# Shaping a nanobody against a DUF2188 domain

The starting design is a 121-residue nanobody set against a DUF2188 domain-containing protein from Alphaproteobacteria. All structures and binding effects here are computed rather than measured, so any of them could be mistaken.

Target sequence: MDGSPTKSRYYVVYDDGAWMIQCDGENSEPYMYRNDAFRDAVALAHLDGRNGRLADVIVQSEDDLFRPGWDSTRDSYPPPLVPEH

Starting nanobody: QVQLVESGGGLVQAGGSLRLSCAASGFTGEILLMRWYRQAPGKEREWVAAILVIDGYTYYADSVKGRFTISRDNAKNTVYLQMNSLKPEDTAVYYCNVLEVTRRRLPENYWGQGTQVTVSA

Numbering runs sequentially along each chain, without an antibody scheme. The nanobody sits against a helical face of the target, with CDR1 residue L32 on the target's A43, L44 and L47. Binder R35, R45 and D55 form salt bridges with target D40, D36 and R50, respectively. CDR3 reaches from the helix toward the target's E26, N27 and S28, while Y59 in CDR2 rests on target Y77 and P78. This design is the first incumbent, the best so far against which each round is compared.

## Round 1

The binder changes are Y59->L and N109->V. Y59 lies against target Y77 and P78, and N109 in CDR3 hydrogen-bonds to target D40. The calculation strongly disfavors the pair, and the starting design stays. No reliable placement emerges. Valine cannot replace the amide's hydrogen bond, which may matter, but the two changes cannot be separated.

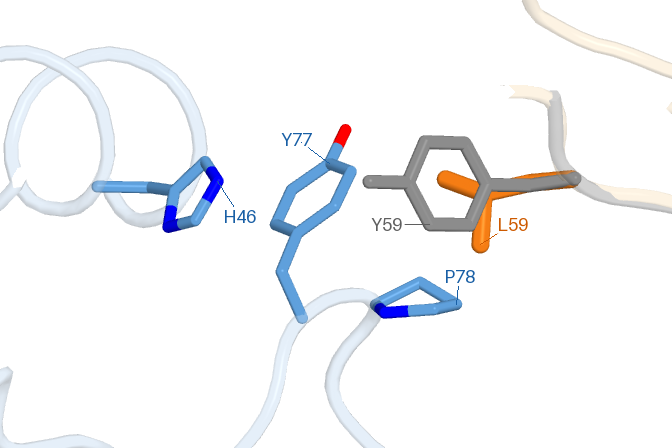
Y59->L is overlaid on the earlier pose near target H46, Y77 and P78, with the old side chain gray, the new one orange and target residues blue. These views use one predicted model apiece and draw its polar contacts as dashes; a bond that most other predictions lack is treated as absent in the text.

## Round 2

Next come L32->F, L33->T and L99->V. Binder L32 covers target A43, L44 and L47, its neighbor L33 grazes A43 and Y77, and L99 in CDR3 leans on target D40. Computed binding goes down, so the incumbent stands.

F32 extends to target D40 and T33 hydrogen-bonds to it, while V99 only brushes Y31 and D40. The nanobody shifts: its R35 engages target D36, but Y59 leaves target Y77 and P78, and R104 loses its salt bridge to target E26. Those losses probably outweigh the gains.

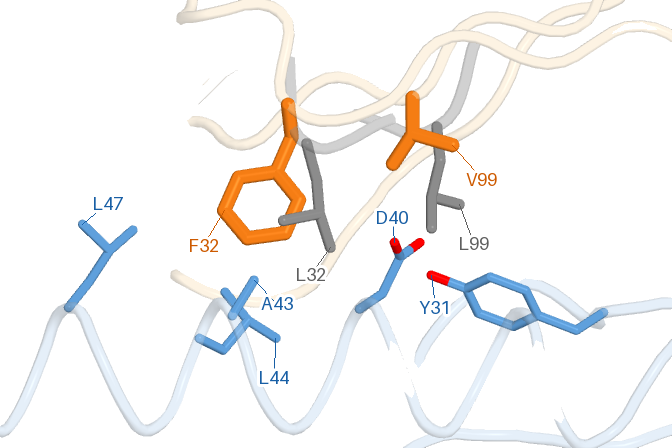
L32->F and L99->V are shown with target Y31, D40, A43, L44 and L47.

## Round 3

This round combines Y59->G, L99->Y and R104->K. Binder Y59 contacts target Y77 and P78, L99 meets D40, and R104 in CDR3 pairs with target E26. The variant is expected to be a much weaker binder and is dropped. Its position is uncertain; lysine keeps the charge, so stripping the side chain at 59 or crowding 99 may be more to blame.

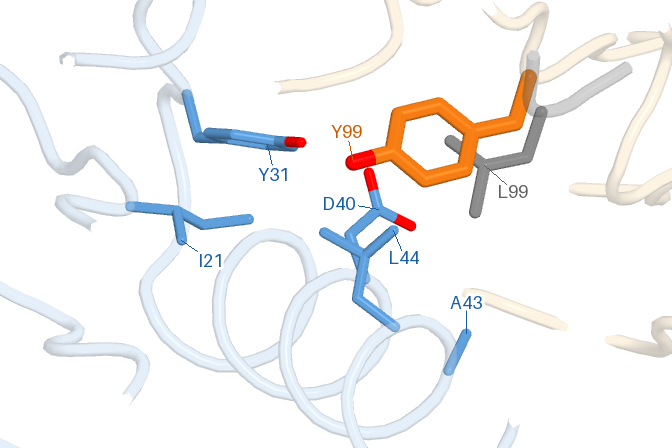
L99->Y appears among target I21, Y31, D40, A43 and L44.

## Round 4

Two large binder side chains shrink, R35->S and Y59->S. The arginine bridges to target D40, and the tyrosine rests on target Y77 and P78. The calculation favors the result, which becomes the incumbent.

S35 has no lasting target contact, and S59 keeps only P78. The framework gains, however: binder E44 hydrogen-bonds to target Y33, and binder W47 settles against target R39 and L81. Removing bulk plausibly lets this face come closer, at the price of the bridge from binder R104 to target E26 and the contacts of binder P107 with target I21 and S28.

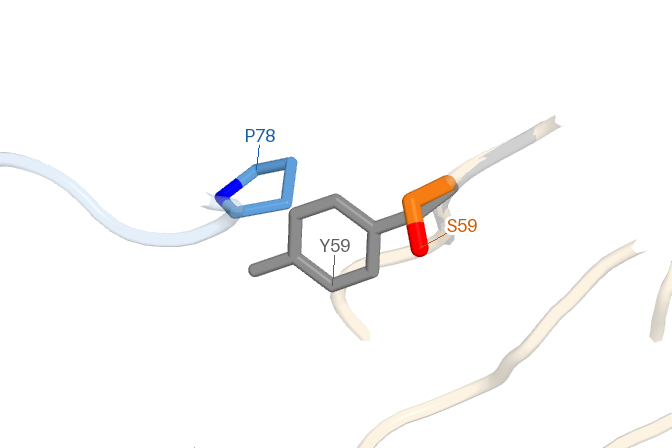
Y59->S is shown beside target P78.

## Round 5

The changes are L52->V in CDR2 and R105->M in CDR3. L52 touches target H46 and Y77, while R105 now lies along target C23 and bridges to D24. Computed binding falls sharply, and the round 4 design remains. With no dependable model of the complex, I can only suspect the lost charge or valine's shorter reach.

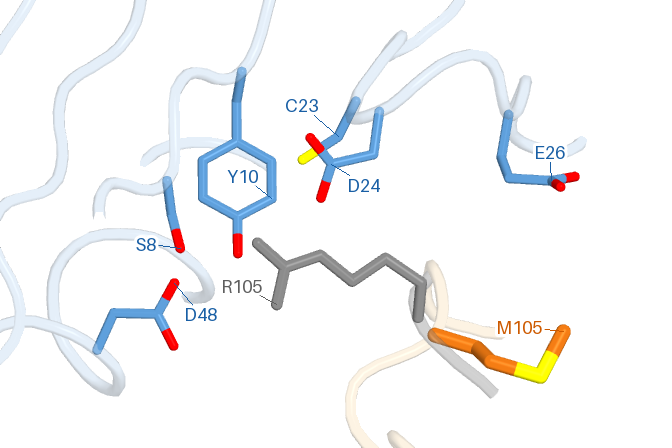
R105->M is drawn with target S8, Y10, C23, D24, E26 and D48.

## Round 6

Here L32->F accompanies I54->S. Binder L32 sits on target A43, L44 and L47, and I54 in CDR2 just reaches target L47. This pair is heavily disfavored by the calculation and set aside. It finds no convincing pose. Both variants carrying F32 have lost ground, hinting that a ring fits poorly there, though neither tests it alone.

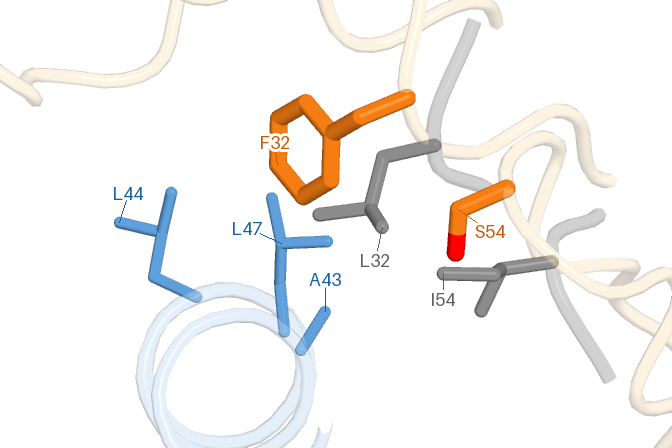
L32->F and I54->S face target A43, L44 and L47.

## Round 7

CDR3 takes L99->R and P107->W, where the leucine touches target D40 and the proline touches target L44. A far weaker binder is expected, leaving the incumbent in place. The complex cannot be modelled with confidence. Arginine might seem to suit D40, but both replacements add bulk, and losing proline may loosen the loop.

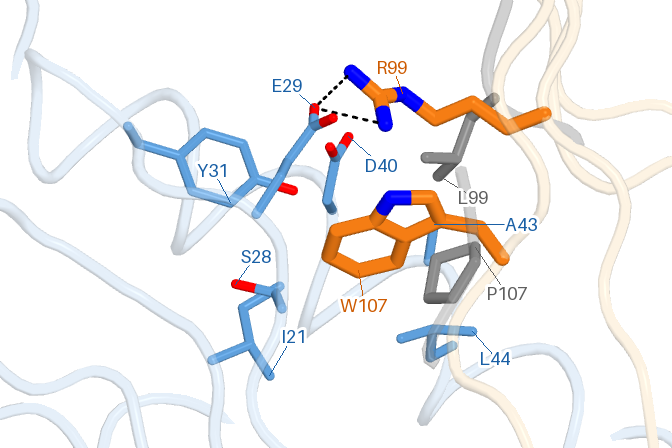
P107->W and L99->R are shown near target I21, S28, Y31, D40 and L44.

## Round 8

Asparagine enters twice, as L99->N and R105->N. Binder L99 contacts target D40, and R105 contacts target C23 while pairing with D24. Computed binding goes down, and neither change is kept.

N99 hydrogen-bonds to target D40 and N105 to target Y10. Binder R104 regains target E26 and P107 regains I21, while binder L106 leaves target Y10. The neutral hydrogen bonds apparently do not repay the lost salt bridge and leucine packing.

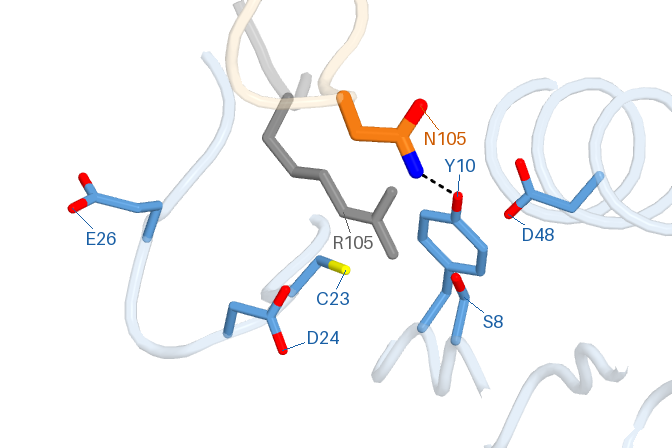
R105->N appears with target S8, Y10, C23, D24, E26 and D48.

## Round 9

L99->N is now paired with L33->I. Binder L33 lightly contacts target D40, A43 and Y77, and L99 rests on D40. The calculation disfavors this strongly, so the incumbent holds. No clear pose results. Since N99 allowed one in round 8, isoleucine's branching near the backbone may contribute, but that comparison also differs at 105.

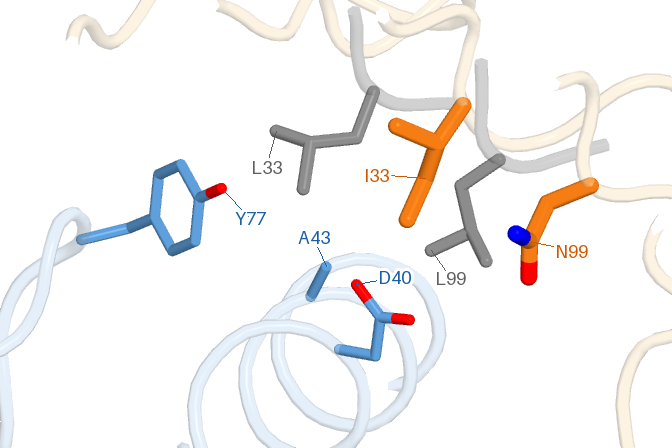
L33->I and L99->N are drawn with target D40, A43 and Y77.

## Round 10

The binder receives D55->S and L106->V. D55 hydrogen-bonds to target H46 and bridges to R50; L106 spreads across target Y10, I21, E26, N27 and S28. Computed binding drops steeply, and the variant is discarded. Its placement is unresolved, perhaps because it gives up a charge pair and shortens a well-connected side chain at once.

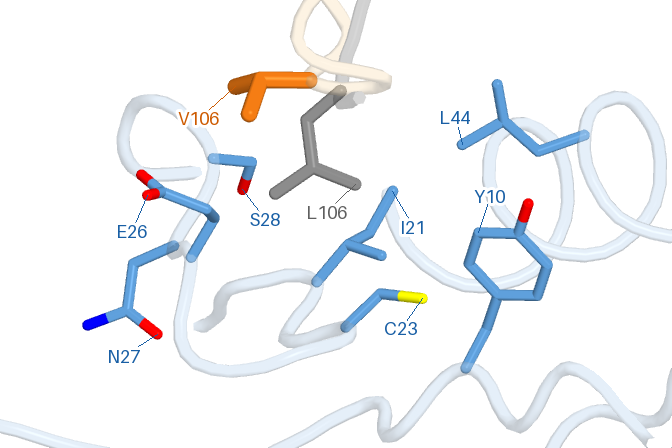
L106->V is shown among target Y10, I21, E26, N27 and S28.

## Round 11

The changes are L32->E, L33->M and, in CDR2, Y57->L. Binder L32 covers target A43, L44 and L47, L33 skims D40, A43 and Y77, and Y57 lies against target Y77. This design is expected to be a stronger binder, and it takes over as incumbent.

E32 retains only target L47, but M33 now fits against D40 and A43, and L57 keeps Y77. Binder S59 gains a hydrogen bond and packing with target Y77, and R104 recovers its bridge to target E26, although L106 loses target Y10 and S28. Flexible methionine may fit the helix better, and the smaller residue at 57 may make room around Y77. The credit belongs to the set.

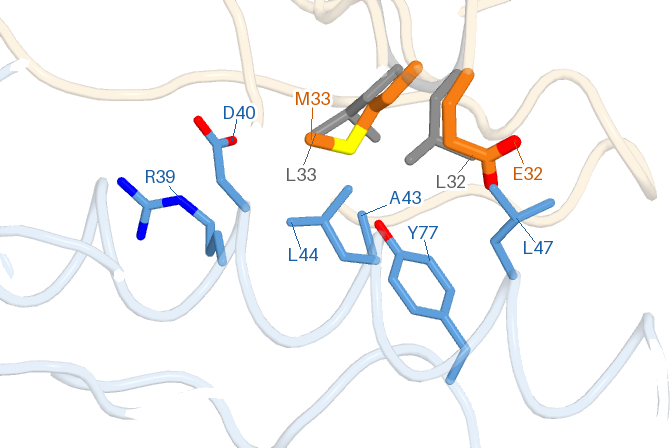
L32->E and L33->M are shown with target R39, D40, A43, L44, L47 and Y77.

## Round 12

CDR2 takes I54->Q and S59->N. I54 lies on target L47 and R50, while S59 touches target Y77 and P78 and hydrogen-bonds to Y77. Computed binding is essentially unchanged, so the round 11 design stays. Q54 keeps L47 and trades R50 for a hydrogen bond to target N51; N59 keeps its packing but loses the hydrogen bond. Gains and losses seem to cancel.

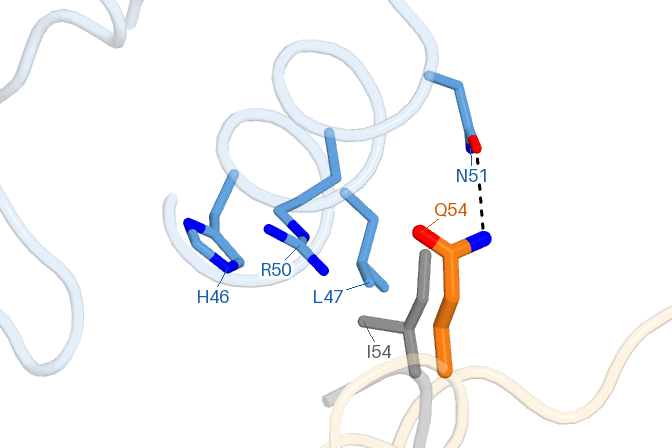
I54->Q appears beside target H46, L47, R50 and N51.

## Round 13

Two glycines enter the binder, D55->G and S59->G. D55 holds target H46 and R50, and S59 holds Y77 and P78. The pair is strongly disfavored by the calculation and goes no further. No trustworthy arrangement is found, plausibly because glycine removes polar contacts at both sites and makes CDR2 more flexible.

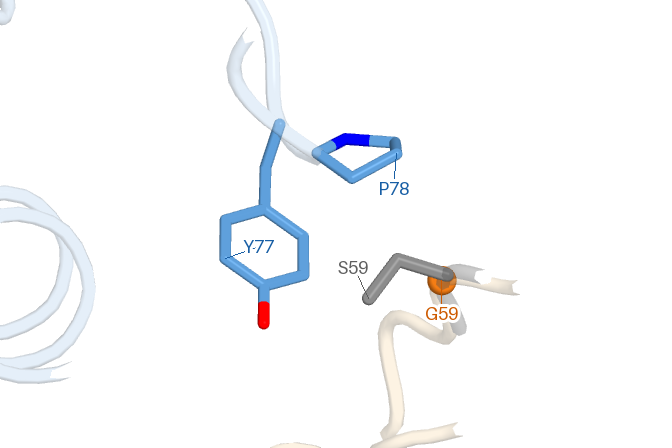
S59->G is drawn next to target Y77 and P78.

## Round 14

This round tries L52->P, L57->Y and L99->F. Binder L52 meets target H46 and Y77, L57 meets Y77, and L99 meets D40. The variant is expected to bind much more weakly, and the incumbent survives. The model leaves its position in doubt. Tyrosine at 57 was accommodated earlier, so I would look first at proline distorting the backbone or phenylalanine crowding 99.

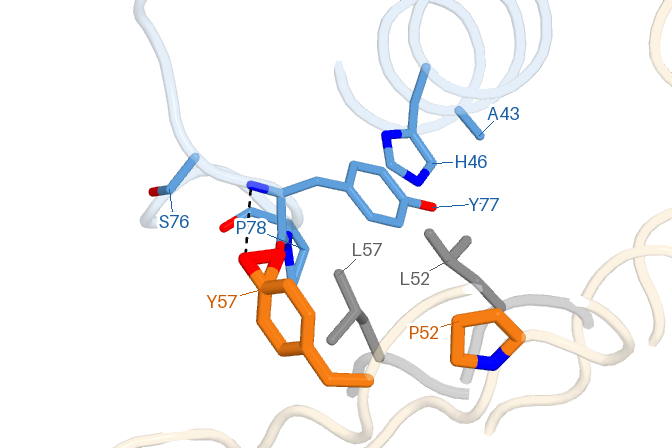
L52->P and L57->Y are shown near target A43, H46, S76, Y77 and P78.

## Round 15

D55->V and R105->L make two charged binder positions nonpolar. D55 engages target H46 and R50. R105 hydrogen-bonds to target S8 and bridges to D24 and D48, despite the like charge of target R53 nearby. Computed binding goes far down, and the changes are rejected. There is no credible pose to inspect, but neither replacement can form the original salt bridges.

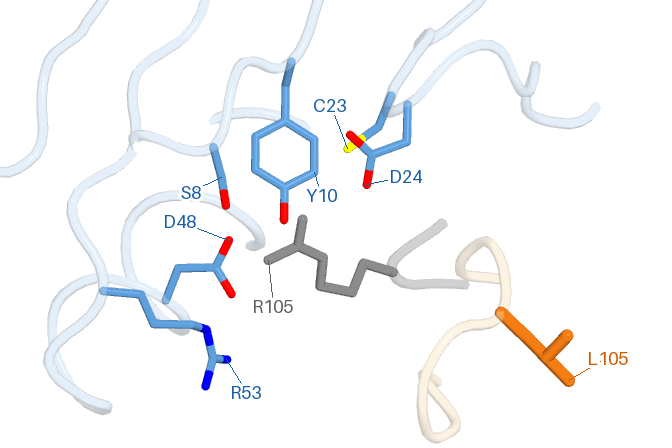
R105->L is overlaid on the earlier pose with target S8, Y10, C23, D24, D48 and R53.

## Round 16

The pair is I54->G and L106->E. Binder I54 rests on target L47 and R50, and L106 on target E26 and N27. The calculation weighs heavily against it, so nothing is carried forward. The binder has no well-defined placement. Glutamate could be repelled by target E26, while glycine surrenders the side-chain contact with L47.

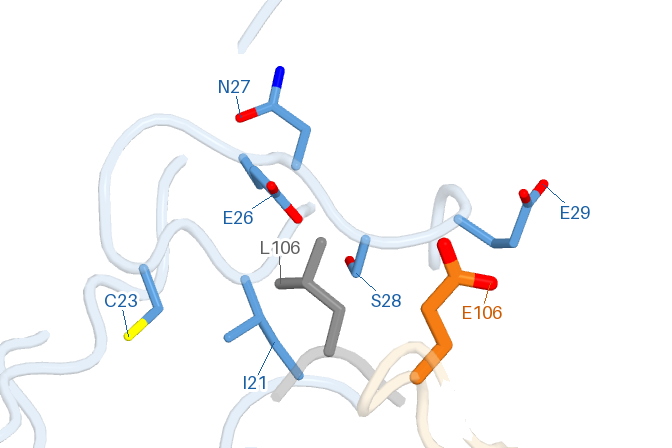
L106->E is shown among target I21, E26, N27, S28 and E29.

## Round 17

CDR2 receives I54->T, D55->H and L57->G. I54 contacts target L47 and R50, D55 bonds to H46 and R50, and L57 lies on Y77. A much weaker binder is expected, and the incumbent is retained.

T54 only grazes target L47, and G57 scarcely reaches Y77. H55 touches and hydrogen-bonds to target R50, but the salt bridge and the bond to H46 are gone. The loop probably loses too much grip across these positions.

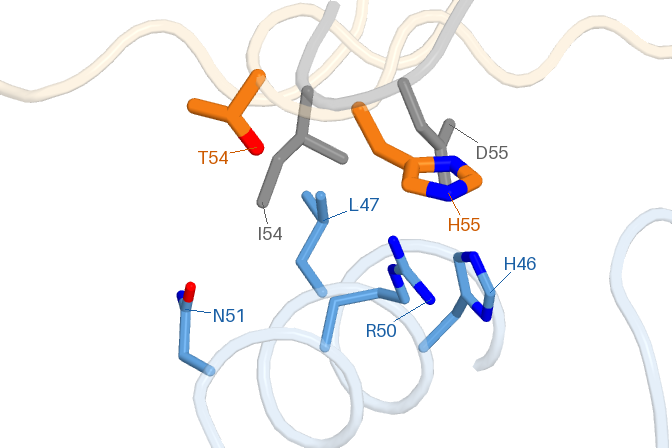
D55->H and I54->T are drawn with target H46, L47, R50 and N51.

## What this target asks of a binder

The best design is the one from round 11, carrying L32->E, L33->M, R35->S, Y57->L and Y59->S. It is expected to be a far stronger binder than the start, although its interface is predicted with only moderate confidence.

Final nanobody: QVQLVESGGGLVQAGGSLRLSCAASGFTGEIEMMSWYRQAPGKEREWVAAILVIDGLTSYADSVKGRFTISRDNAKNTVYLQMNSLKPEDTAVYYCNVLEVTRRRLPENYWGQGTQVTVSA

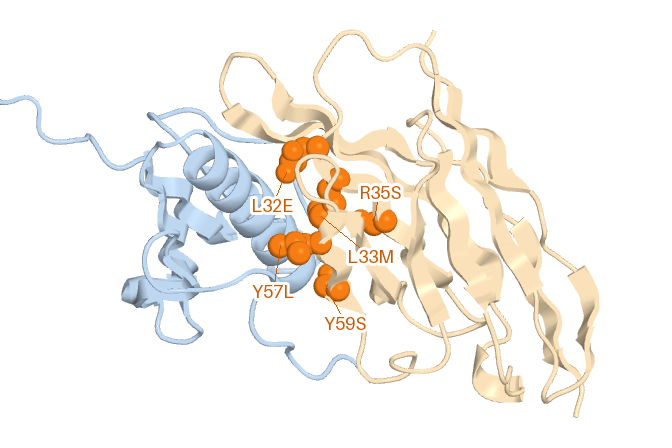
The whole final complex shows the target in pale blue, the binder in pale orange and side chains that differ from the start as orange spheres.

The predictions favor moderately sized, mostly nonpolar side chains along the target helix: binder M33 and L99 at target D40, V101 and P107 at L44, and I54 at L47. Around target Y77 and P78, they favor leucines at binder 52 and 57 with a small polar residue at 59. Serines at 35 and 59 together accompany added framework contact, including binder W47 against target R39 and L81. Some polarity is tolerated beside target L47, as binder E32 and Q54 suggest.

Complementary charges surround this core. The favored design pairs binder D55 with target R50, R45 with D36, R104 with E26, and R105 with D24 and D48, while binder N109 hydrogen-bonds to target Y31 and D40.

Every variant replacing binder D55, R105, L52, L99 or L106 has lower computed binding, as does every one with phenylalanine at 32 or a new glycine in CDR2. Because changes always came in groups, these are cautions about combinations. The predictions favor keeping those charges and leucines, and avoiding added aromatic bulk against the helix or an acid beside target E26.